Fitting a minibinder to a winged helix-turn-helix regulator

The surface this binder covers is a long, mostly helical face of a winged helix-turn-helix transcriptional regulator. Valines, leucines and aromatic rings run along it, with charged side chains among and beside them. The binder has 64 residues in three helices, and the first two lie against the target. Every structure and binding outcome here comes from computation, and none has been measured in a lab.

The target sequence: MQEDLKEAAHAAVDQDRLLEGENPETSHPEDARRWLVVYGELLAYKESVLERTLQAVERYAPEAAAELEQTDVPILREERDRFRRRLDYWQARVRELGGGLDYDPGVRTIRHRDQAVRLSRREAELLSFLLEHPGQRFSPRELAARAWLAPNLSSEQVRNYVVRLRRKLTGADLPCTLVSEPGTGYSLKWS

The starting binder: MSDEYERALEKEFEEELERVIKRLKKINNKEIPFQFIRHFVEVYGDLNPEEARYVLKRFRRFFR

Computed backbone of the complex, before any changes:
């Protein structure tokens, strides 16, 4: 009986639901990068919904809180975990297809063609953070707190690091650039 | 205008909202505060106040 439940749970994890039009066997690195971005956005969305739902549980009367905890929270957690698994899948596919950056954070160096691009510590931390959150946008305050663990950095200091990294990515003709969208924040965008 | 990837995102968000509404209808308990239903609609749908009001008005018909 318990062995049957474990087998059913394992099978469910192994066959994650795909999105409409998703082709996991694509041979095109640009297609893989696009699905990576899609799942990055879905993961960010689901994490936001889960966080806000957990906060609501703390505010609601016991009956409503129990309903959320017994129904929505487990569903949201499983969907968040599914999107994480799909994100990891597409990160691996991008690497297999040669669609990512040849980036070594230990020596803070990006290699592209015959070029080596050296990054400062702040620039490398920023790039590493953005690569770990594909498809996601961050305000200056969020970058200070999360990319650098330095919430006291001013927006001007953040902007300076962003501009420096962006110039290095553009100057090396890399397949990604750092974009700024007024009102929404900073992200990596892939060609 | 929408490419394949944007369409997949849009479809997933639309289906998520429909699933939430269906769950709320199963609760079908007029003891659930209207603010609770509003929270689900705004959080899952990422709706502005006017859109949320429209959806909540539709929900009120189901709860009588």
């Amino acid at each position: 009986m318990q062995e049957d439940l474990k087998e059913a749970a394992h099978a469910a994890v192994d066959q994650d639901r795909l999105l409409e039009g998703e082709n996991p066997e694509t041979s095109h690195p640009e297609d893989a990068r696009r699905w990576l971005v899609v799942y990055g956005e879905l993961l960010a969305y689901k994490e936001s919904v889960l966080e806000r739902t957990l906060q609501a549980v703390e505010r609601y009367a016991p009956e409503a809180a129990a309903e959320l905890e017994q129904t929505d929270v487990p569903i949201l957690r499983e969907e968040r975990d599914r999107f994480r698994r799909r994100l990891d899948y597409w990160q691996a596919r991008v690497r297999e297809l040669g669609g990512g950056l040849d980036y070594d954070p230990g020596v803070r160096t990006i290699r592209h063609r015959d070029q080596a691009v050296r990054l400062s510590r702040r620039e490398a931390e920023l790039l590493s953070f953005l690569l770990e959150h594909p498809g996601q946008r961050f305000s200056p305050r969020e970058l200070a707190a999360r990319a650098w663990l330095a919430p006291n950095l001013s927006s001007e200091q953040v902007r300076n690091y962003v501009v420096r990294l962006r110039r290095k990515l553009t100057g090396a003709d890399l397949p990604c650039t750092l974009v700024s969208e007024p009102g929404t924040g900073y992200s990596l965008k892939w060609s | 205008m929408s490419d394949e990837y944007e369409r997949a995102l849009e479809k997933e968000f639309e289906e998520e909202l429909e699933r939430v509404i269906k769950r709320l209808k199963k609760i079908n308990n007029k003891e659930i505060p209207f603010q609770f239903i509003r929270h689900f609609v705004e959080v899952y749908g990422d709706l502005n106040p006017e859109e949320a009001r429209y959806v909540l008005k539709r929900f009120r018909r189901f709860f009588r």

A script chooses the edits and makes each variant from the incumbent, the best design so far. Target residues are always labelled as the target's, and all others belong to the binder.

The first variant combines D3Q, A8I and K11H in helix 1. D3 and K11 form salt bridges with target R34 and E20 respectively, and A8 rests against target L19 and W35. Compared with the starting design, the predicted outcome is a loss, so the edits are dropped. The variant has no reliable placement on the target. Removing salt bridges or crowding the alanine's site could be responsible.

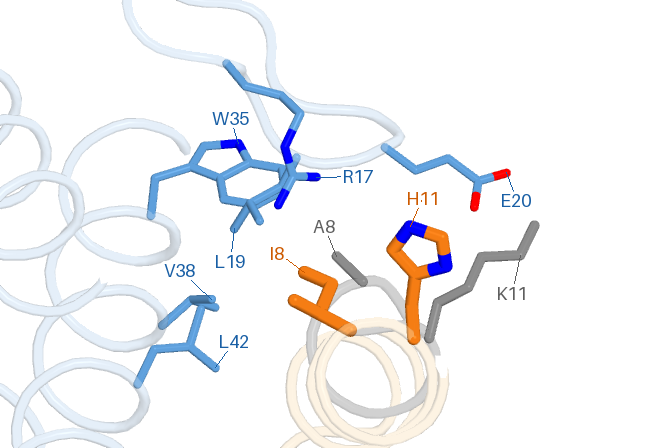
A8I and K11H near target R17, L19, E20 and W35, with old side chains in gray, new ones in orange and target residues in blue. Dashes in these pictures mark polar contacts in a single prediction; the text follows the consensus of the predictions, so the two can differ.

Next come E15K, E42L and E51Y, one in each helix. E15 grazes target R17, E42 grazes target R52, and E51 has no lasting contact. Together the edits are a predicted improvement, and this variant becomes the incumbent. The new side chains hardly explain why: K15 sits near the like charge of target R17, L42 still only brushes target R52, and Y51 finds no steady partner. The benefit may be indirect, since R23 gains a salt bridge with target E67.

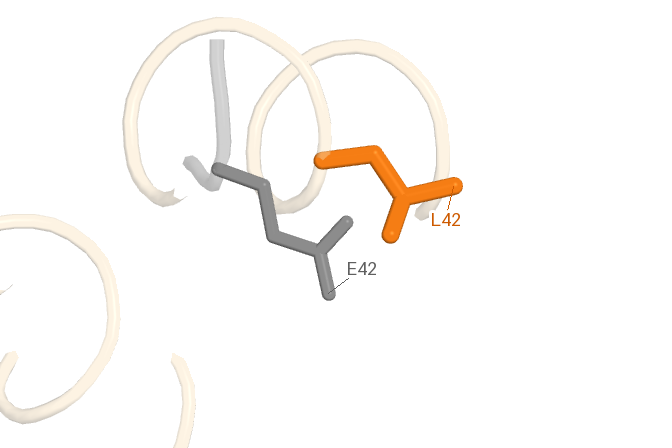
E42L, with no target residue close enough to be drawn.

Y5R, A8S and R23Q all fall in helix 1. Y5 hydrogen bonds to target D31 and leans on target R34 and W35, A8 meets target L19 and W35, and R23 pairs with target E67 and D72. The combination is predicted to weaken binding greatly and is discarded. No dependable bound structure emerges, but giving up nonpolar packing at one end of the helix and charge pairing at the other is a plausible cause.

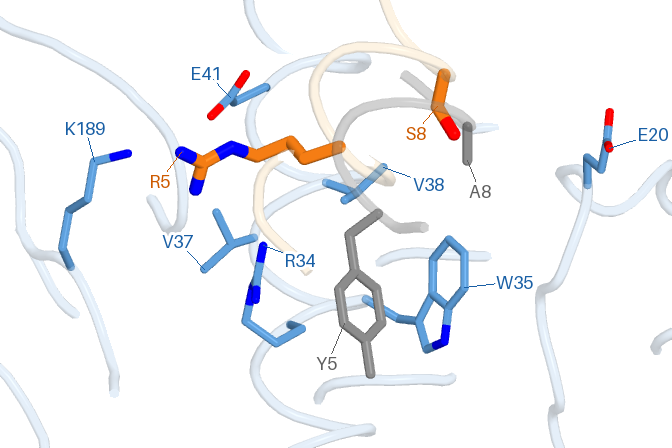
Y5R and A8S laid onto the earlier design's pose, near target R34, W35, V38 and E41.

F36L changes a single residue in helix 2, where the phenylalanine lies against target A64, E67 and L68. The result is a gain in predicted affinity, and the edit is kept. Leucine touches the same residues, while F40 now reaches target L68 and binder L42 gains a backbone hydrogen bond with target R52. A smaller hydrophobic side chain may let the helix settle more comfortably.

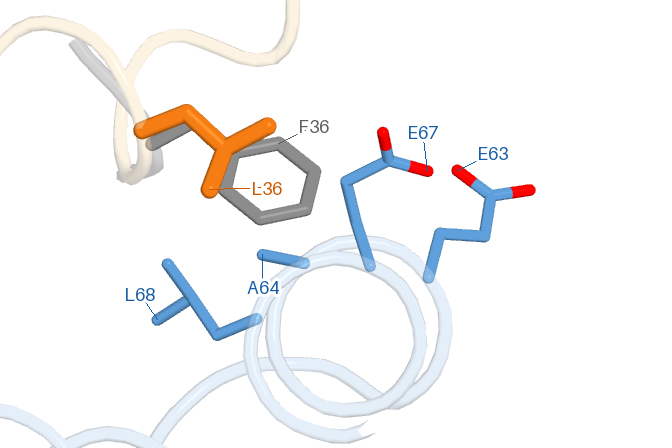
F36L beside target E63, A64, E67 and L68.

I27L alters the loop after helix 1, where isoleucine touches target E67. Predicted binding holds about level, and the incumbent keeps I27. Leucine makes the same contact, which suggests that this site cares little about where the side chain branches.

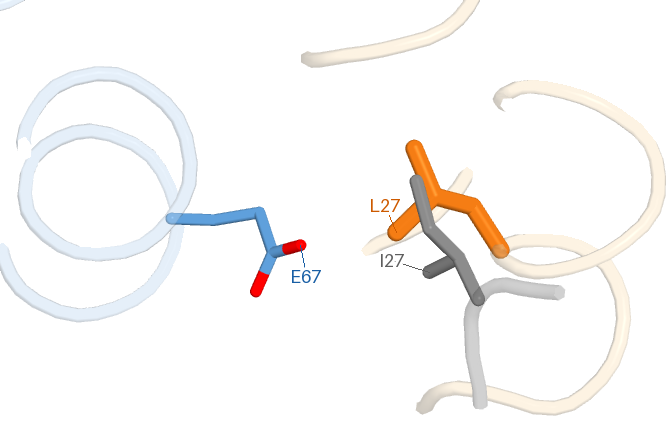
I27L beside target E67.

Another variant brings together D3Q, R19H and Q35F. D3 pairs with target R34, and R19 pairs with target D72 while lying on target I75. In helix 2, Q35 touches target Y60 and hydrogen bonds to the backbone of target A61. Against the incumbent, the computed outcome is a large loss, and nothing is kept. Q3 has no steady contact, H19 only skims target I75, and F35 meets target Y60 and A64. The new ring's packing probably cannot repay the lost polar interactions.

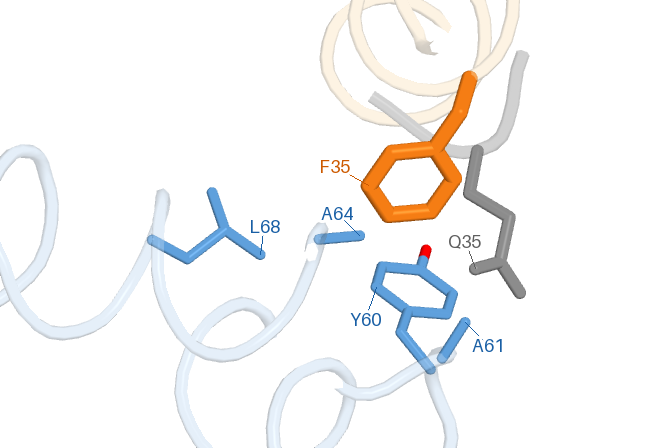
Q35F among target Y60, A61, A64 and L68.

Y5Q, L9M and D46V follow. Y5 sits against target D31, R34 and W35, L9 against target E41 and L42, and D46 in helix 2 just reaches target R52. In this binder, the set is a major predicted setback and is dropped. All the replacements find contacts: Q5 with target R34, W35 and V38, M9 with target V38 and L42, and V46 with target R52. However, the hydrogen bond to target D31 and the salt bridge from D3 to target R34 disappear, which may contribute.

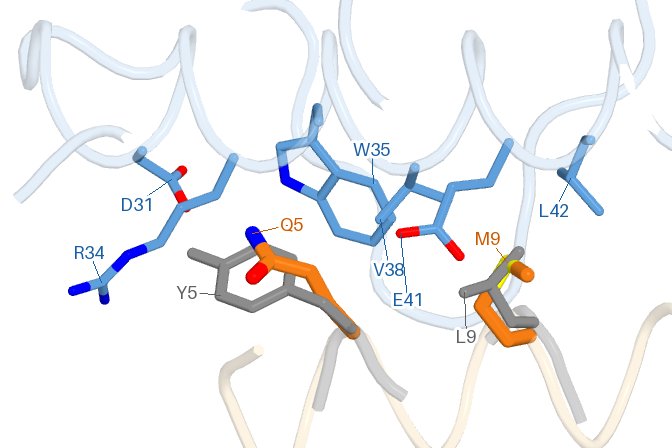
Y5Q and L9M near target D31, R34, W35, V38, E41 and L42.

The next variant carries Y5V, K15I and L47I. Y5 occupies the patch around target W35, K15 is near the positive target R17, and L47 in helix 2 touches target Y45. These edits are predicted to strengthen binding, and all three enter the incumbent. V5 lies on target V38 and E41, I15 removes the like-charge pairing, and I47 spreads across target Y45, S48 and V49. L9 and E12 also reach target Y45. Helix 1 seems to find a better seat, though no single edit can take the credit.

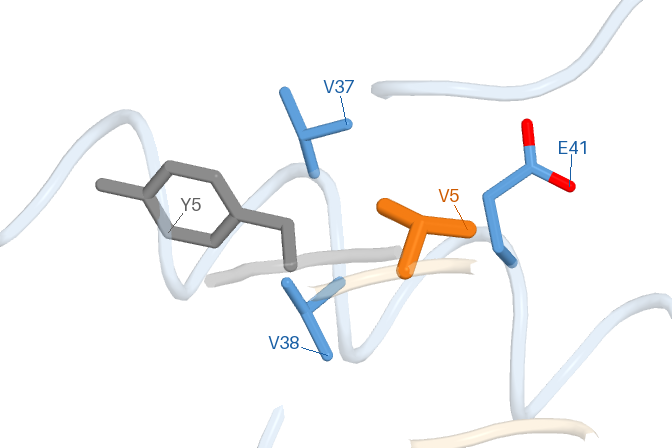
Y5V near target V37, V38 and E41, with the old binder laid onto the new pose.

M1Q and E16F change the binder's tip and the middle of helix 1. M1 grazes target R137, while E16 hydrogen bonds to target Y45 and forms a salt bridge with target K46. The pair gives a large loss in modelled affinity and is set aside. Q1 touches target V37, and F16 lies against target D72, I75, L76 and E79. Both position 16 and E12 let go of target Y45 and K46, so the likely cost is a polar network that the ring cannot replace.

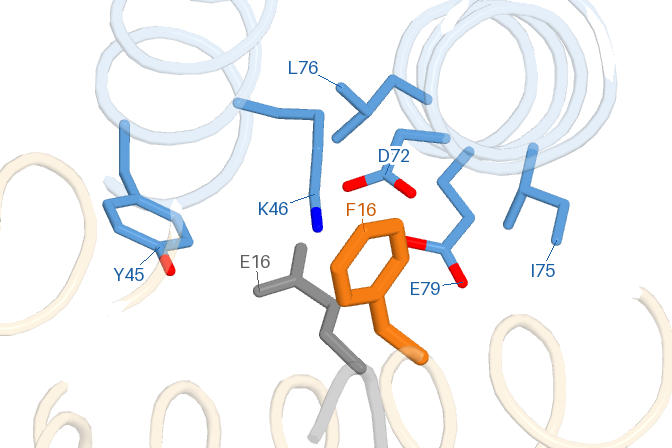
E16F with target Y45, K46, D72, I75, L76 and E79.

E4P, R19F and L36A come next. E4 touches target V38, R19 now pairs with target E79 while resting on target I75, and L36 contacts target E67 and L68. Predicted binding worsens sharply, and the incumbent stays. With no trustworthy pose, only general chemistry is on offer: proline can disturb a helix, phenylalanine cannot form a salt bridge, and alanine may leave a gap.

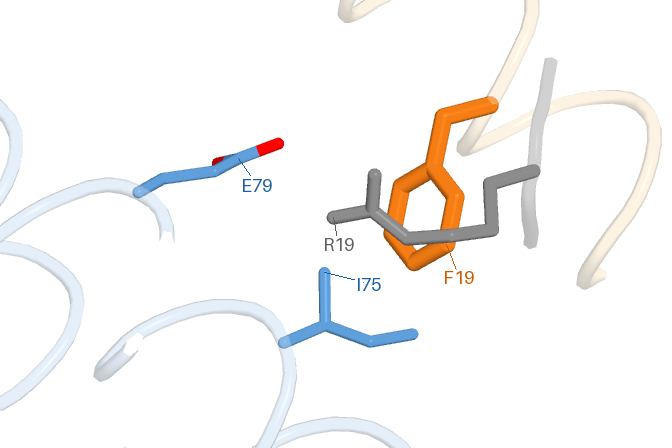
R19F beside target I75 and E79.

Another trio is R19E, I32A and H39R. R19 contacts target I75 and E79. In helix 2, I32 touches target E63, and H39 hydrogen bonds to target T53 and Y60. Relative to the incumbent, the predicted outcome is a large loss, so none is retained. The binder shifts, with E19 on target I75, A32 on target E67 and R39 paired with target D72. Placing a negative charge where arginine had paired with an acid is one plausible cause.

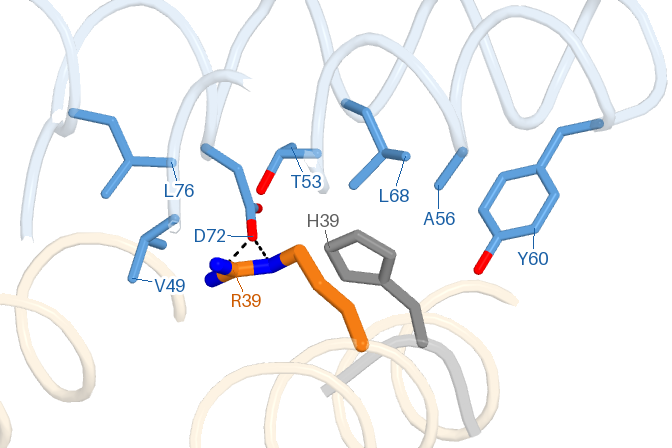
H39R among target T53, Y60, L68 and D72.

R23E, N29I and F40L span helix 1, the loop and helix 2. R23 forms salt bridges with target E67 and D72, N29 hydrogen bonds to target E63, and F40 brushes target D72. The set is a severe setback for computed binding and is rejected. Its position on the target is uncertain, but the charge reversal at 23 would be expected to repel this acidic stretch.

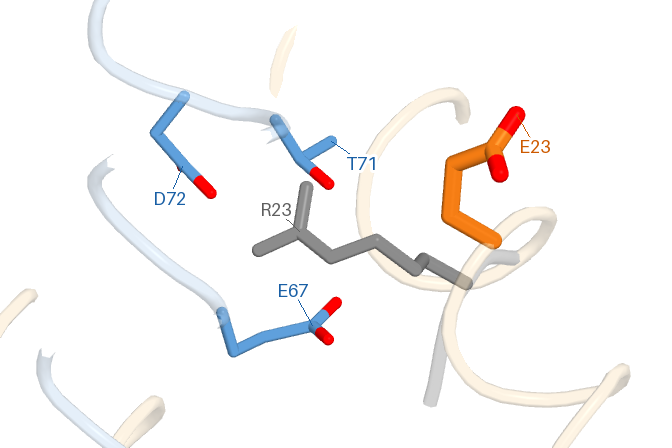
R23E laid onto the earlier design's pose, near target E67, T71 and D72.

V5K, Q35Y and L36I make up the following variant. V5 rests on target V38 and E41, Q35 on target A64, and L36 on target E67 and L68. It is predicted to bind much more weakly and goes no further. The new residues keep those neighbours, and K5 adds a salt bridge with target E41, so local contacts do not explain the result. Farther along, L9 and E12 lose target Y45, hinting that helix 1 is displaced.

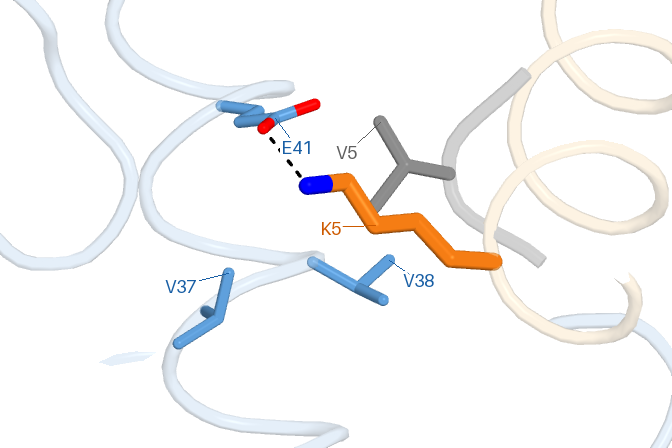
V5K beside target V37, V38 and E41.

H39A and F40K change adjacent residues in helix 2. H39 hydrogen bonds to target T53 and Y60 and touches target L68, while F40 makes only glancing contact with target D72. The result is a gain in predicted affinity, and both edits are carried forward. A39 still touches target Y60, and K40 forms a salt bridge with target D72. Lysine probably suits that acid better than a nonpolar ring does, though the smaller residue at 39 could also help.

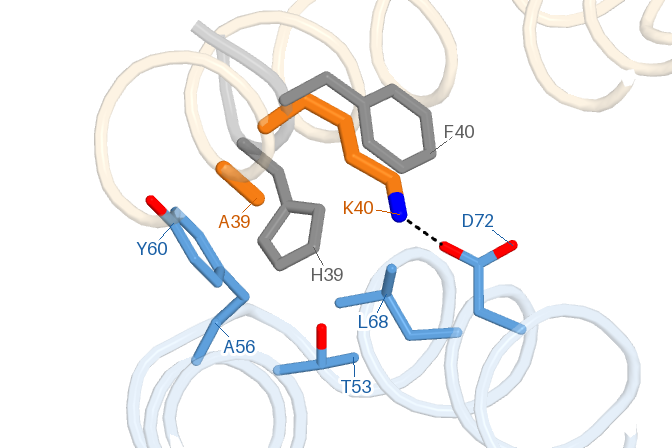
H39A and F40K with target T53, A56, Y60, L68 and D72.

Q35D and L42E also sit in helix 2, where Q35 touches target A64 and binder L42 now lies on target Y60. Modelled binding worsens greatly, and the pair is dropped. D35 contacts target Y60 and A64, while E42 hydrogen bonds to target Y60 and has a backbone hydrogen bond with target R52. Those bonds may not cover the cost of drawing acidic groups away from water. E16 also loses its hydrogen bond to target Y45.

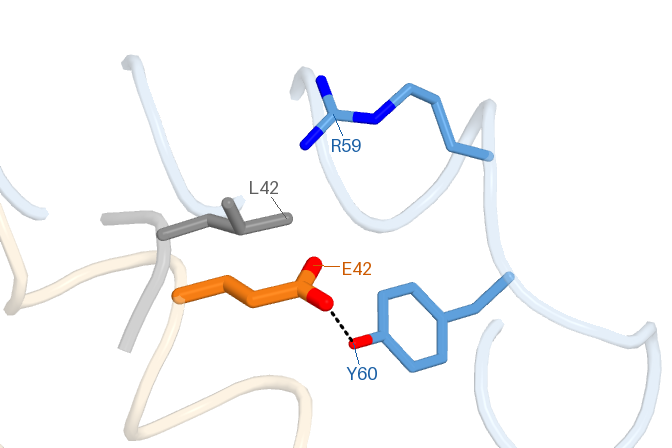
L42E beside target R59 and Y60.

V5K, V43I and F63L place one edit in each helix. V5 contacts target V38 and E41, V43 contacts target V49 and R52, and F63 has no steady partner on the target. Set against the incumbent, the predicted outcome is a loss, and the edits are left behind. K5 keeps only target E41, I43 lies on target R52, T53 and A56, and L63 remains unengaged. Losing nonpolar contact with target V38 and V49 may be the cost.

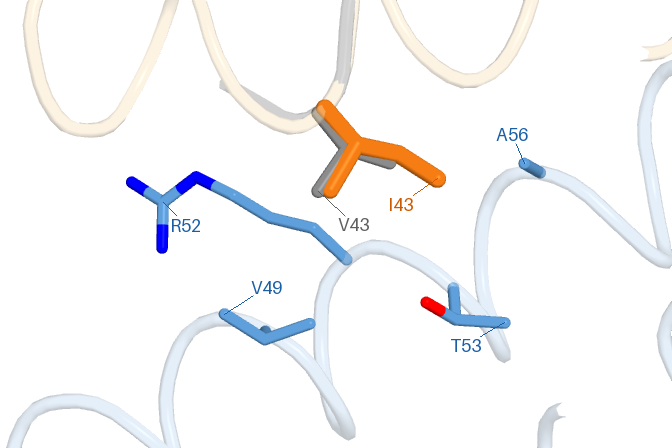
V43I among target V49, R52, T53 and A56.

V5K is then tried alone, replacing the valine that sits on target V38 and E41. It is predicted to weaken binding greatly, so valine stays. K5 forms a salt bridge with target E41, but it leaves target V38 and approaches the positive target R137. E4 loses its packing too, and E12 comes off target Y45. Lysine here is enough to do harm by itself, probably by unsettling helix 1, and it may have contributed in both earlier variants that carried it.

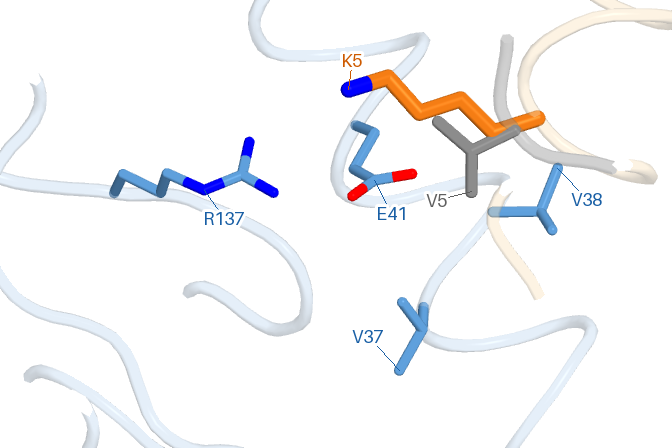
V5K with target V37, V38, E41 and R137.

The best design overall is the incumbent formed by adding H39A and F40K. Relative to the start, it carries Y5V, E15I, F36L, H39A, F40K, E42L, L47I and E51Y. It is predicted to bind far better than the starting binder, and its interface is modelled with confidence.

Its sequence: MSDEVERALEKEFEIELERVIKRLKKINNKEIPFQLIRAKVLVYGDINPEYARYVLKRFRRFFR

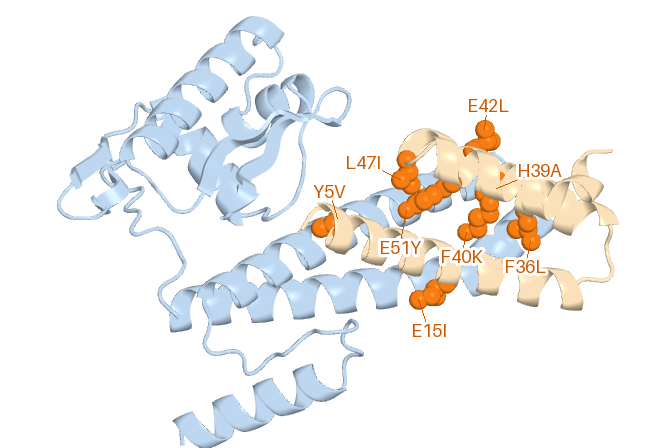
The whole final complex, with the target in pale blue, the binder in pale orange and side chains that differ from the start as orange spheres.

Along helix 1, the predictions favor compact nonpolar residues followed by well-placed charges. V5, A8 and L9 cover target V38, L42 and Y45. The acids E12 and E16 then engage target Y45 and K46, and E12 slips off that tyrosine in several of the large predicted losses. Beyond them, the target's acidic stretch calls for positive side chains, with R19, R23 and K40 meeting target E79, E67 and D72 respectively.

Elsewhere on helix 2, the predictions favor small to medium aliphatic side chains: L36 on target L68, A39 and L42 on target Y60, and V43 and I47 around target V49 and R52. D46 adds a salt bridge with target R52, and the loop accepts either isoleucine or leucine at 27.

The clearest lessons, because single edits isolate them, are to prefer leucine over phenylalanine at 36 and to avoid lysine at 5. The combined edits argue more tentatively against removing the arginines at 19 and 23, putting an aromatic ring at 16, or placing acids at 35 and 42. On this surface, a new salt bridge appears to help predicted binding only when the surrounding packing largely survives.